A surface on which leucine, isoleucine and valine lie among lysines and arginines poses two chemical problems at once: a binder must cover the hydrocarbon while accommodating the charges around it. The site considered here, on an archaeal DUF4258 domain-containing protein, was of this kind.

Target sequence: MEIIYDSHASGRLAERADQLGISIDDALGRVKETLLLGNVSKSKRSRRNLVYCKYFHDNTSFFVVCKRRGRRILIKTVIIKEGRE

Starting minibinder, with 70 residues in three helices: NEEEFEELMIKLLVILEFLKENSNDKEFVEYLEEKLDEIEKAGPSAIKFLIEVLKKAMEKFPKVMEALSQ

Predicted starting complex, target first:
Amino acid sequence: MEIIYDSHASGRLAERADQLGISIDDALGRVKETLLLGNVSKSKRSRRNLVYCKYFHDNTSFFVVCKRRGRRILIKTVIIKEGRE
Amino acid sequence: NEEEFEELMIKLLVILEFLKENSNDKEFVEYLEEKLDEIEKAGPSAIKFLIEVLKKAMEKFPKVMEALSQ
């Protein structure tokens, strides 16, 4: 299984994580945790995309917008917000 | 339903990656790879089987899954 980030998604993740004091390795790990343990919903903007959401101990929520292509998971965007949601 | 199938497939794929990275149980990894191949060939009609396989995968390494949520 391969997790593949869309062309700008990994850079935006790194920038947002840095703003919040979350290391890039920690942020990447949280994306995987969100896919595994998070709540899932359908993207309002695209029927092919799923949105996974997970709340973390530092009062941070991750929203991972993604889709499956075979055995690969394409990350379209990652949104990090303060608070539960 | 195809949407539920996609959700569960993603969960199985993520679990398989974690087990490859964090487990020495190569036989169980091979079992999951074989079942994943069968499920992909059958498609959404195999969703009950996918659920059964996913339950086994989640039961195998609960400590790994819990640690990642912290």

All structures and effects on binding described here were computed, not measured. The binder's first helix lay across target Leu35, Leu36, Val40, Tyr52 and Ile73, with glutamates reaching to target Lys32, Lys42 and Arg68, while its second helix met target Arg71. Each mutant was made from, and compared with, the best design so far, called the template.

Val14Leu + Ser69Asn left predicted binding essentially unchanged, and the starting design remained the template. In the first helix, Val14 had touched only target Leu35, whereas leucine also reached Met1, Leu36 and Ile73. One salt bridge formed elsewhere and another broke, and binder position 69 stayed off the interface. Broader contact had brought no net advantage.

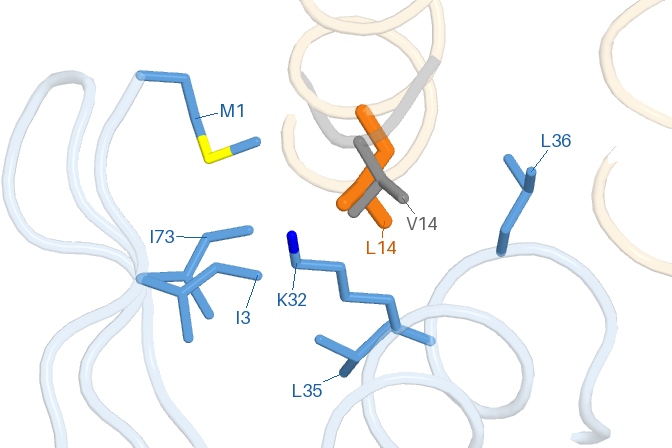
Val14Leu among target Met1, Leu35, Leu36 and Ile73, with the old side chain gray, the new one orange and target residues blue. Each close-up shows one of several predicted models, with close polar atoms joined by dashes; some don't hold up in repeat predictions, and the text doesn't count them.

Glu3Phe + Leu36Ala ranked higher and became the template. Near the start of the first helix, Glu3 had formed a salt bridge with target Lys42. Phenylalanine gave this up but lay against target Val40, Ser41, Lys42 and Leu50, suggesting that these strands suited a broad nonpolar ring. Binder Ala36 still touched target Arg71, and its contribution could not be separated.

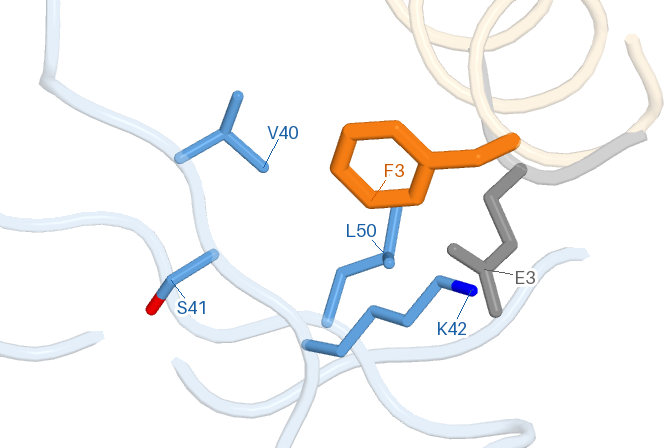
Glu3Phe beside target Val40, Ser41, Lys42 and Leu50.

With Leu16Phe + Glu33Val, computed binding went down, and the pair was discarded. Binder residue 16 shifted its contact from target Glu2 to Met1. In the second helix, Glu33 had paired with target Arg71, which the short, branched valine only grazed. Either change could have been responsible.

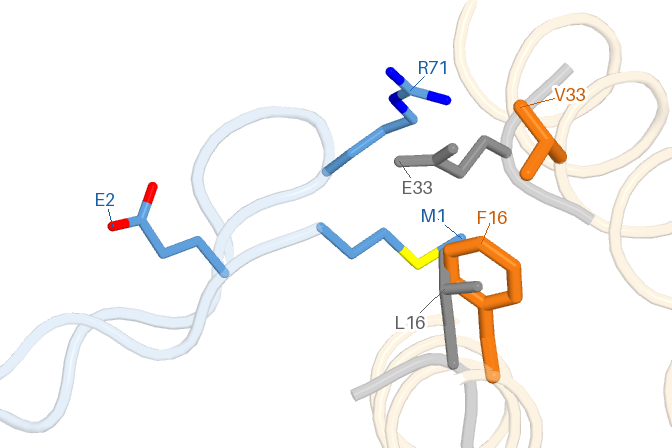
Glu33Val and Leu16Phe near target Met1, Glu2 and Arg71.

Leu13Phe + Glu33Gly scored far below the template. Binder Leu13 had fitted among target Glu2, Arg68, Arg71 and Ile73; phenylalanine kept the arginines but exchanged the other two for Met1. Glycine lost the salt bridge to target Arg71. A poorly fitting ring and glycine's tendency to destabilize helices may both have contributed.

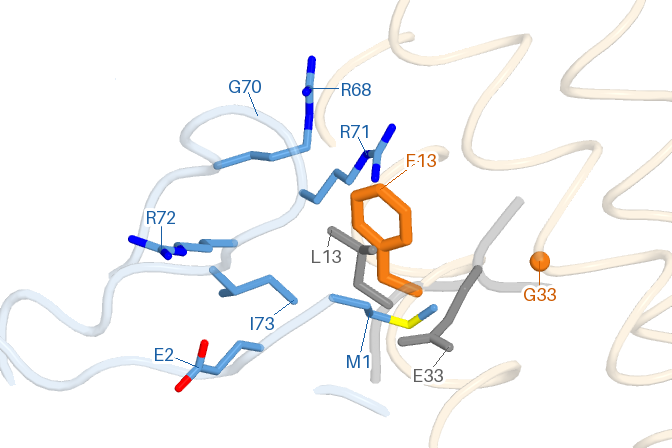
Leu13Phe and Glu33Gly with target Met1, Glu2, Arg68, Arg71 and Ile73.

Val14Thr + Glu30Asn improved predicted binding, and both mutations were carried forward. Threonine preserved valine's contacts in this template, target Leu35 and Leu36, and added Lys32. Shaped like valine but bearing a hydroxyl, it plausibly suited this border between nonpolar and charged surface. Binder residue 30 made no lasting contact in either form, although an indirect effect remained possible.

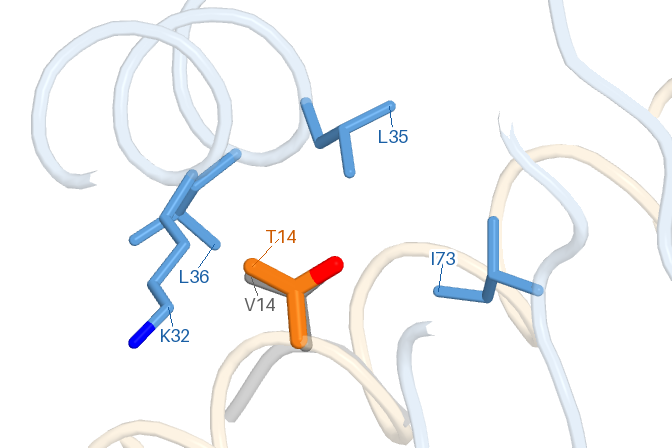
Val14Thr beside target Lys32, Leu35, Leu36 and Ile73.

Ile10Asn + Glu17Asp ranked far lower and was dropped. In the template, Ile10 had rested on target Tyr52 and Ile73, and Glu17 had hydrogen-bonded to the backbone of target Glu2. The mutant could not be placed reliably on the target, so its contacts were unknown. Putting a polar amide into a hydrophobic patch was one likely cost.

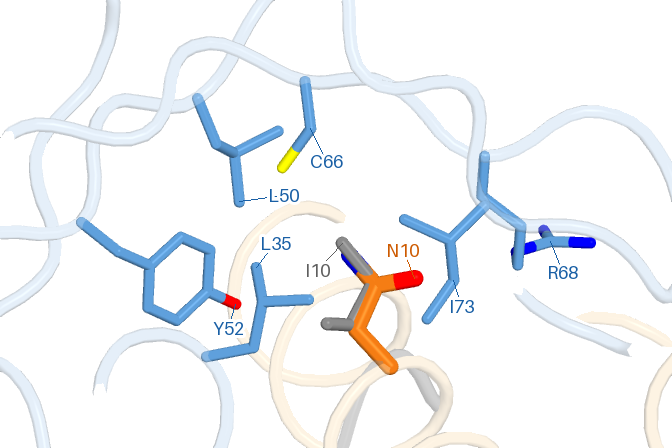
Ile10Asn, overlaid on the template's pose, among target Leu35, Tyr52 and Ile73.

Glu7Val + Glu17Asp scored above the template and replaced it. Valine kept the contact with target Val40, now matching hydrocarbon with hydrocarbon. Aspartate retained the hydrogen bond to the backbone of target Glu2 and gained a salt bridge with target Lys32. Since Glu17Asp was acceptable here, Ile10Asn was probably the main liability in the preceding mutant.

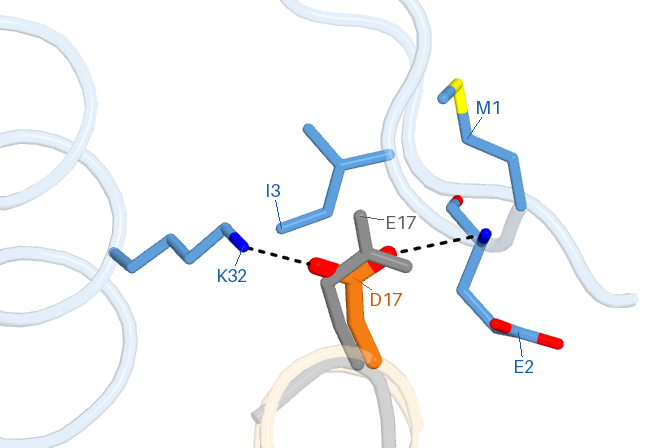
Glu17Asp with target Met1, Glu2, Ile3 and Lys32.

After Glu33Gln + Glu40Gln, predicted binding was about the same, so the template was retained. Both glutamines, in the second helix, still lay against target Arg71, and Gln40 also kept target Gly70. The salt bridge from binder position 33 thus seemed dispensable, perhaps because removing the charge also relieved repulsion from target Glu2.

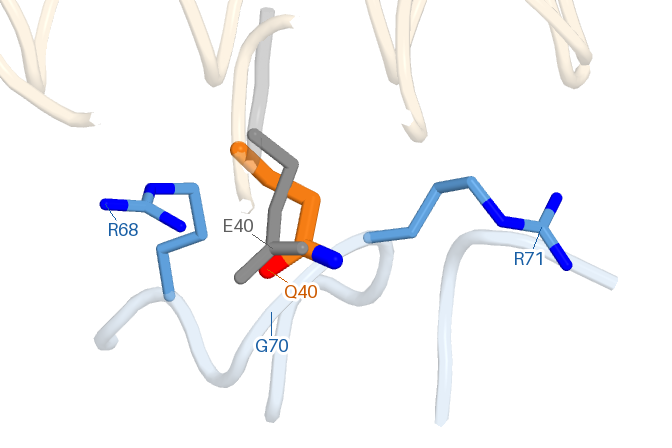
Glu40Gln near target Arg68, Gly70 and Arg71.

Leu13Lys + Asp17Asn greatly reduced predicted binding and was rejected. No trustworthy complex emerged, but the template suggested two causes. Lysine brought a positive charge to where leucine had lain against target Arg68 and Arg71, and asparagine removed the charge that had paired with target Lys32.

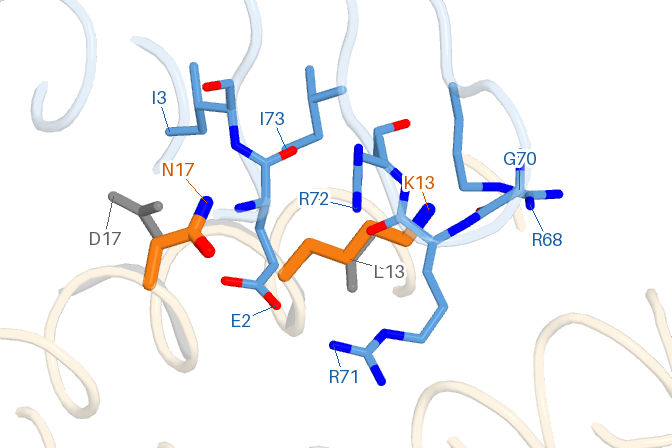
Asp17Asn and Leu13Lys, overlaid on the template's pose, with target Glu2, Ile3, Arg68 and Arg71.

Computed binding went down sharply with Met9Gln + Glu33Lys, and neither mutation was kept. Binder Met9 had leaned on target Arg68, and binder Glu33 had paired with target Arg71. The mutant's position on the target was uncertain. Reversing a charge beside the arginine probably caused repulsion, although the more polar glutamine may have added to the loss.

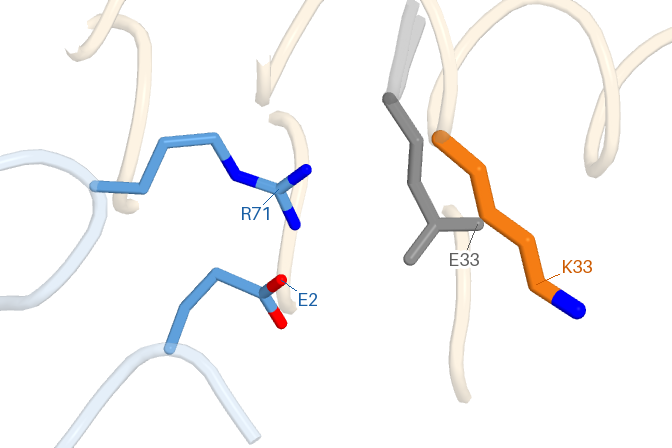
Glu33Lys, superimposed on the template's pose, near target Glu2 and Arg71.

Glu6Tyr + Ala36Met was far inferior by the score, leaving the template in place. Tyrosine could not reproduce the salt bridge from binder Glu6 to target Arg68, and methionine added bulk where alanine had only brushed target Arg71. With no dependable model of the complex, the cause stayed open, though the earlier leucine at position 36 argued against bulk alone.

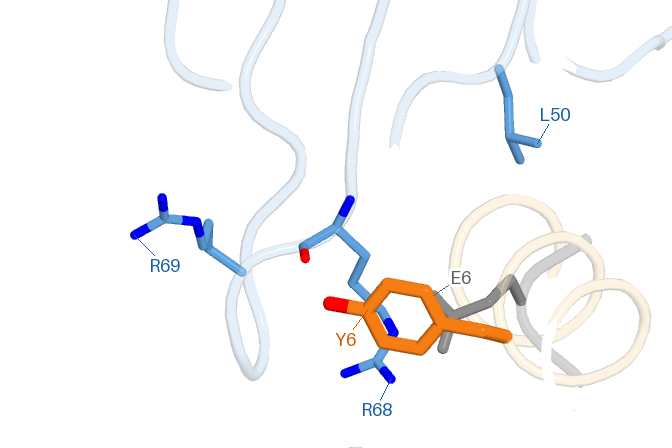
Glu6Tyr, overlaid on the template's pose, beside target Leu50, Arg68 and Arg69.

Glu33Trp + Phe61Arg ranked lower and was set aside. Tryptophan traded the salt bridge with target Arg71 for a hydrogen bond to target Glu2 and touched both residues, but binder Asp17 lost its own hold on Glu2. In the third helix, arginine gave up phenylalanine's contact with target Leu36. The new interactions apparently did not repay those lost.

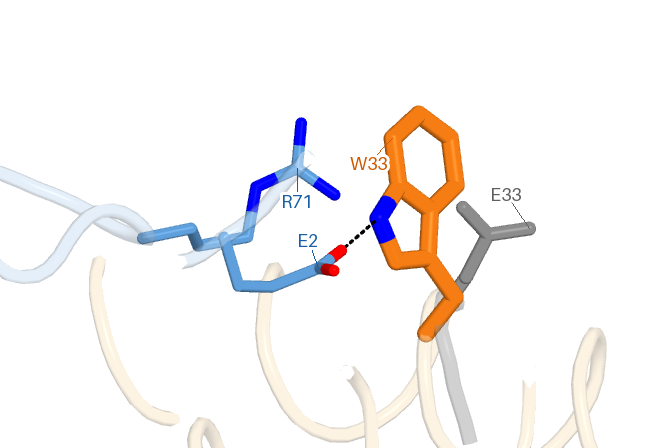
Glu33Trp with target Glu2 and Arg71.

For Asp17Leu + Asp37Glu, predicted binding was much reduced, and the template stood. Leucine still touched target Ile3, but its side chain could neither hydrogen-bond to the target backbone nor pair with Lys32. In the second helix, the longer glutamate lost the salt bridge from Asp37 to target Arg71. Losing polar anchors on two helices together may explain the size of the effect.

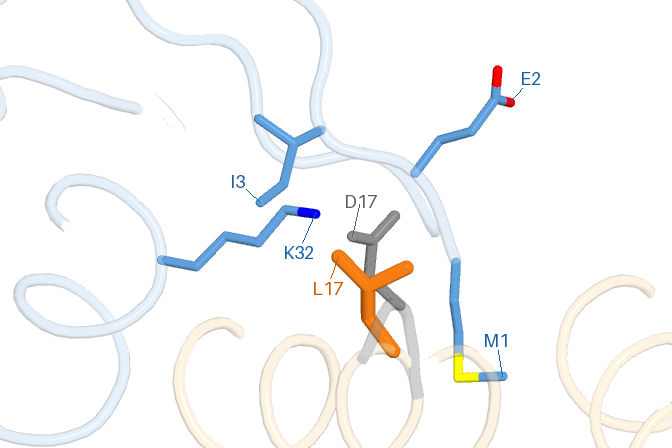
Asp17Leu beside target Met1, Glu2, Ile3 and Lys32.

With Phe18Ile + Glu40Asp + Phe61Leu, computed binding went up, and all three entered the template. Ile18 reached target Lys32, where phenylalanine had no longer made a stable contact. Asp40 exchanged contact with target Arg71 for a salt bridge to Arg68. Leu61 largely withdrew from target Leu36, while binder Met65 met target Leu37 and binder Asp17 gained a hydrogen bond to the backbone of target Ile3. No single mutation could be credited.

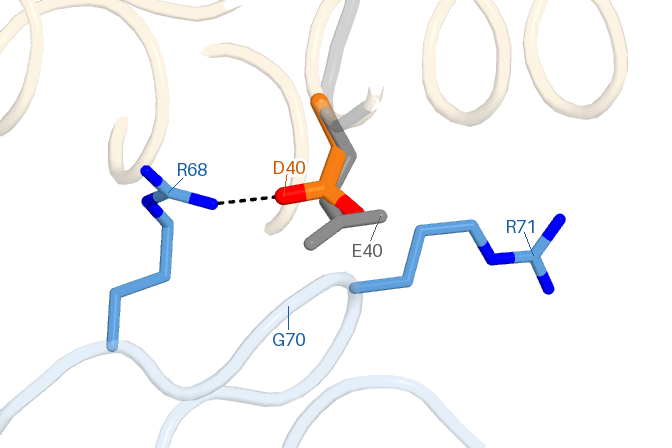
Glu40Asp near target Arg68, Gly70 and Arg71.

Ile10Val + Glu21Ile scored about level with the template and was not adopted. Valine kept target Tyr52 and Ile73 and touched Leu35 in place of Arg68, so a smaller hydrophobic residue seemed tolerable. Binder Ile21 forfeited a salt bridge with target Lys32, a loss perhaps offset by a new hydrogen bond from binder Lys11 to the backbone of target Leu36.

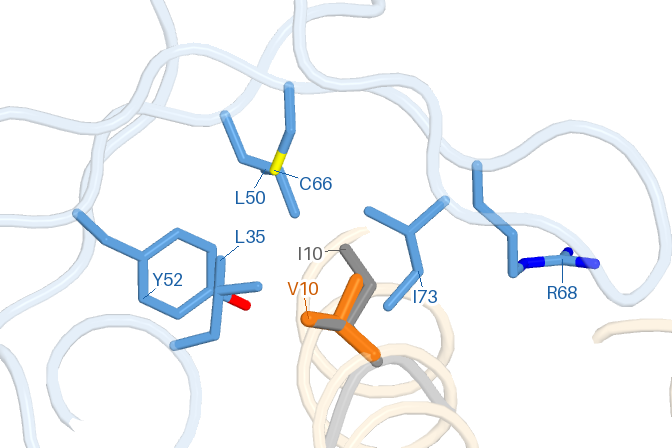
Ile10Val among target Leu35, Tyr52, Arg68 and Ile73.

Met9Phe + Lys63Glu was superior by the score and became the template. Phenylalanine, like methionine, lay against target Arg68, and an aromatic face can interact favorably with a guanidinium group. Binder Lys11 also gained the hydrogen bond to the backbone of target Leu36. Residue 63, in the third helix, remained off the interface, but its charge reversal might have helped at a distance against this basic site.

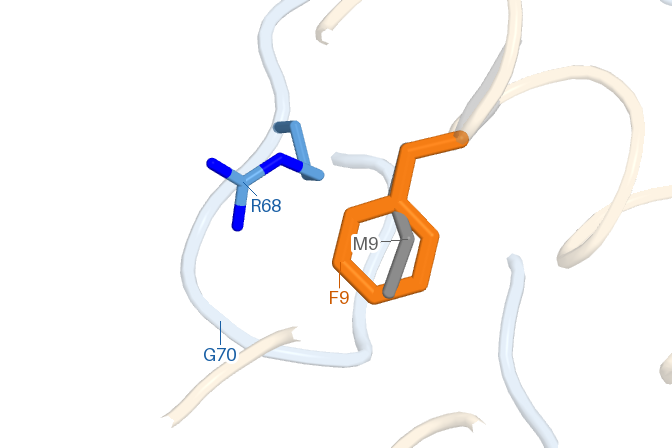
Met9Phe beside target Arg68 and Gly70.

Glu6Asn + Ile10His ranked far below the template and was discarded. Asparagine removed the charge paired with target Arg68, and histidine put a polar ring where isoleucine had met target Tyr52, Arg68 and Ile73. No reliable binding geometry was found, as with the earlier mutants that neutralized position 6 or made position 10 polar.

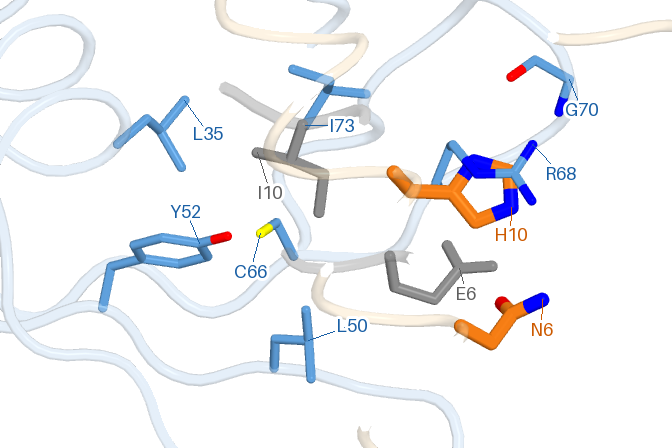
Ile10His and Glu6Asn, overlaid on the template's pose, with target Leu50, Tyr52, Arg68 and Ile73.

The best design overall therefore carried Glu3Phe + Glu7Val + Met9Phe + Val14Thr + Glu17Asp + Phe18Ile + Glu30Asn + Leu36Ala + Glu40Asp + Phe61Leu + Lys63Glu. It ranked far higher than the starting design, and its interface was predicted with confidence.

Final sequence: NEFEFEVLFIKLLTILDILKENSNDKEFVNYLEEKADEIDKAGPSAIKFLIEVLKKAMEKLPEVMEALSQ

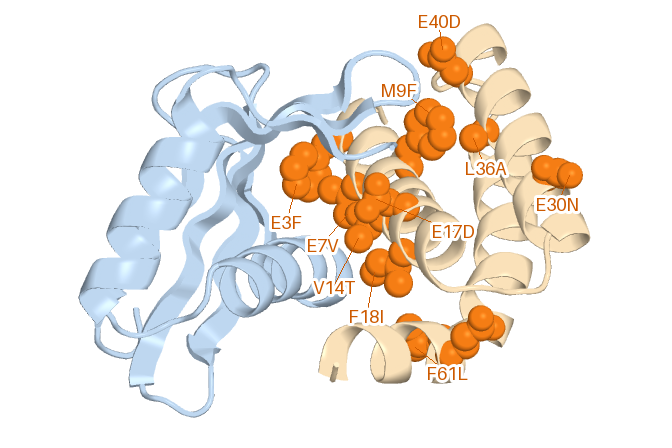
The final complex, with the target pale blue, the binder pale orange and side chains that differ from the start as orange spheres.

The predictions favored a binder whose first helix carried most of the interface on a nonpolar face. That face had phenylalanine at 3 and valine at 7 over the strand around target Val40, isoleucine or valine at 10 against target Tyr52 and Ile73, and phenylalanine at 9 and leucine at 13 beside target Arg68. Threonine at 14 and isoleucine at 18 suited the edge near target Lys32. Around this face the predictions favored acids: aspartate at 17 for the target's N-terminal backbone and Lys32, glutamate at 6 and aspartate at 40 for target Arg68, and aspartate at 37 for target Arg71. Binder position 33 accepted glutamate or glutamine.

Because mutations came in groups, the things to avoid were inferred from combinations. The predictions disfavored designs with a polar residue at binder position 10, an aromatic or positive one at 13, no acid at 6 or 17, or valine, glycine, tryptophan or lysine at 33.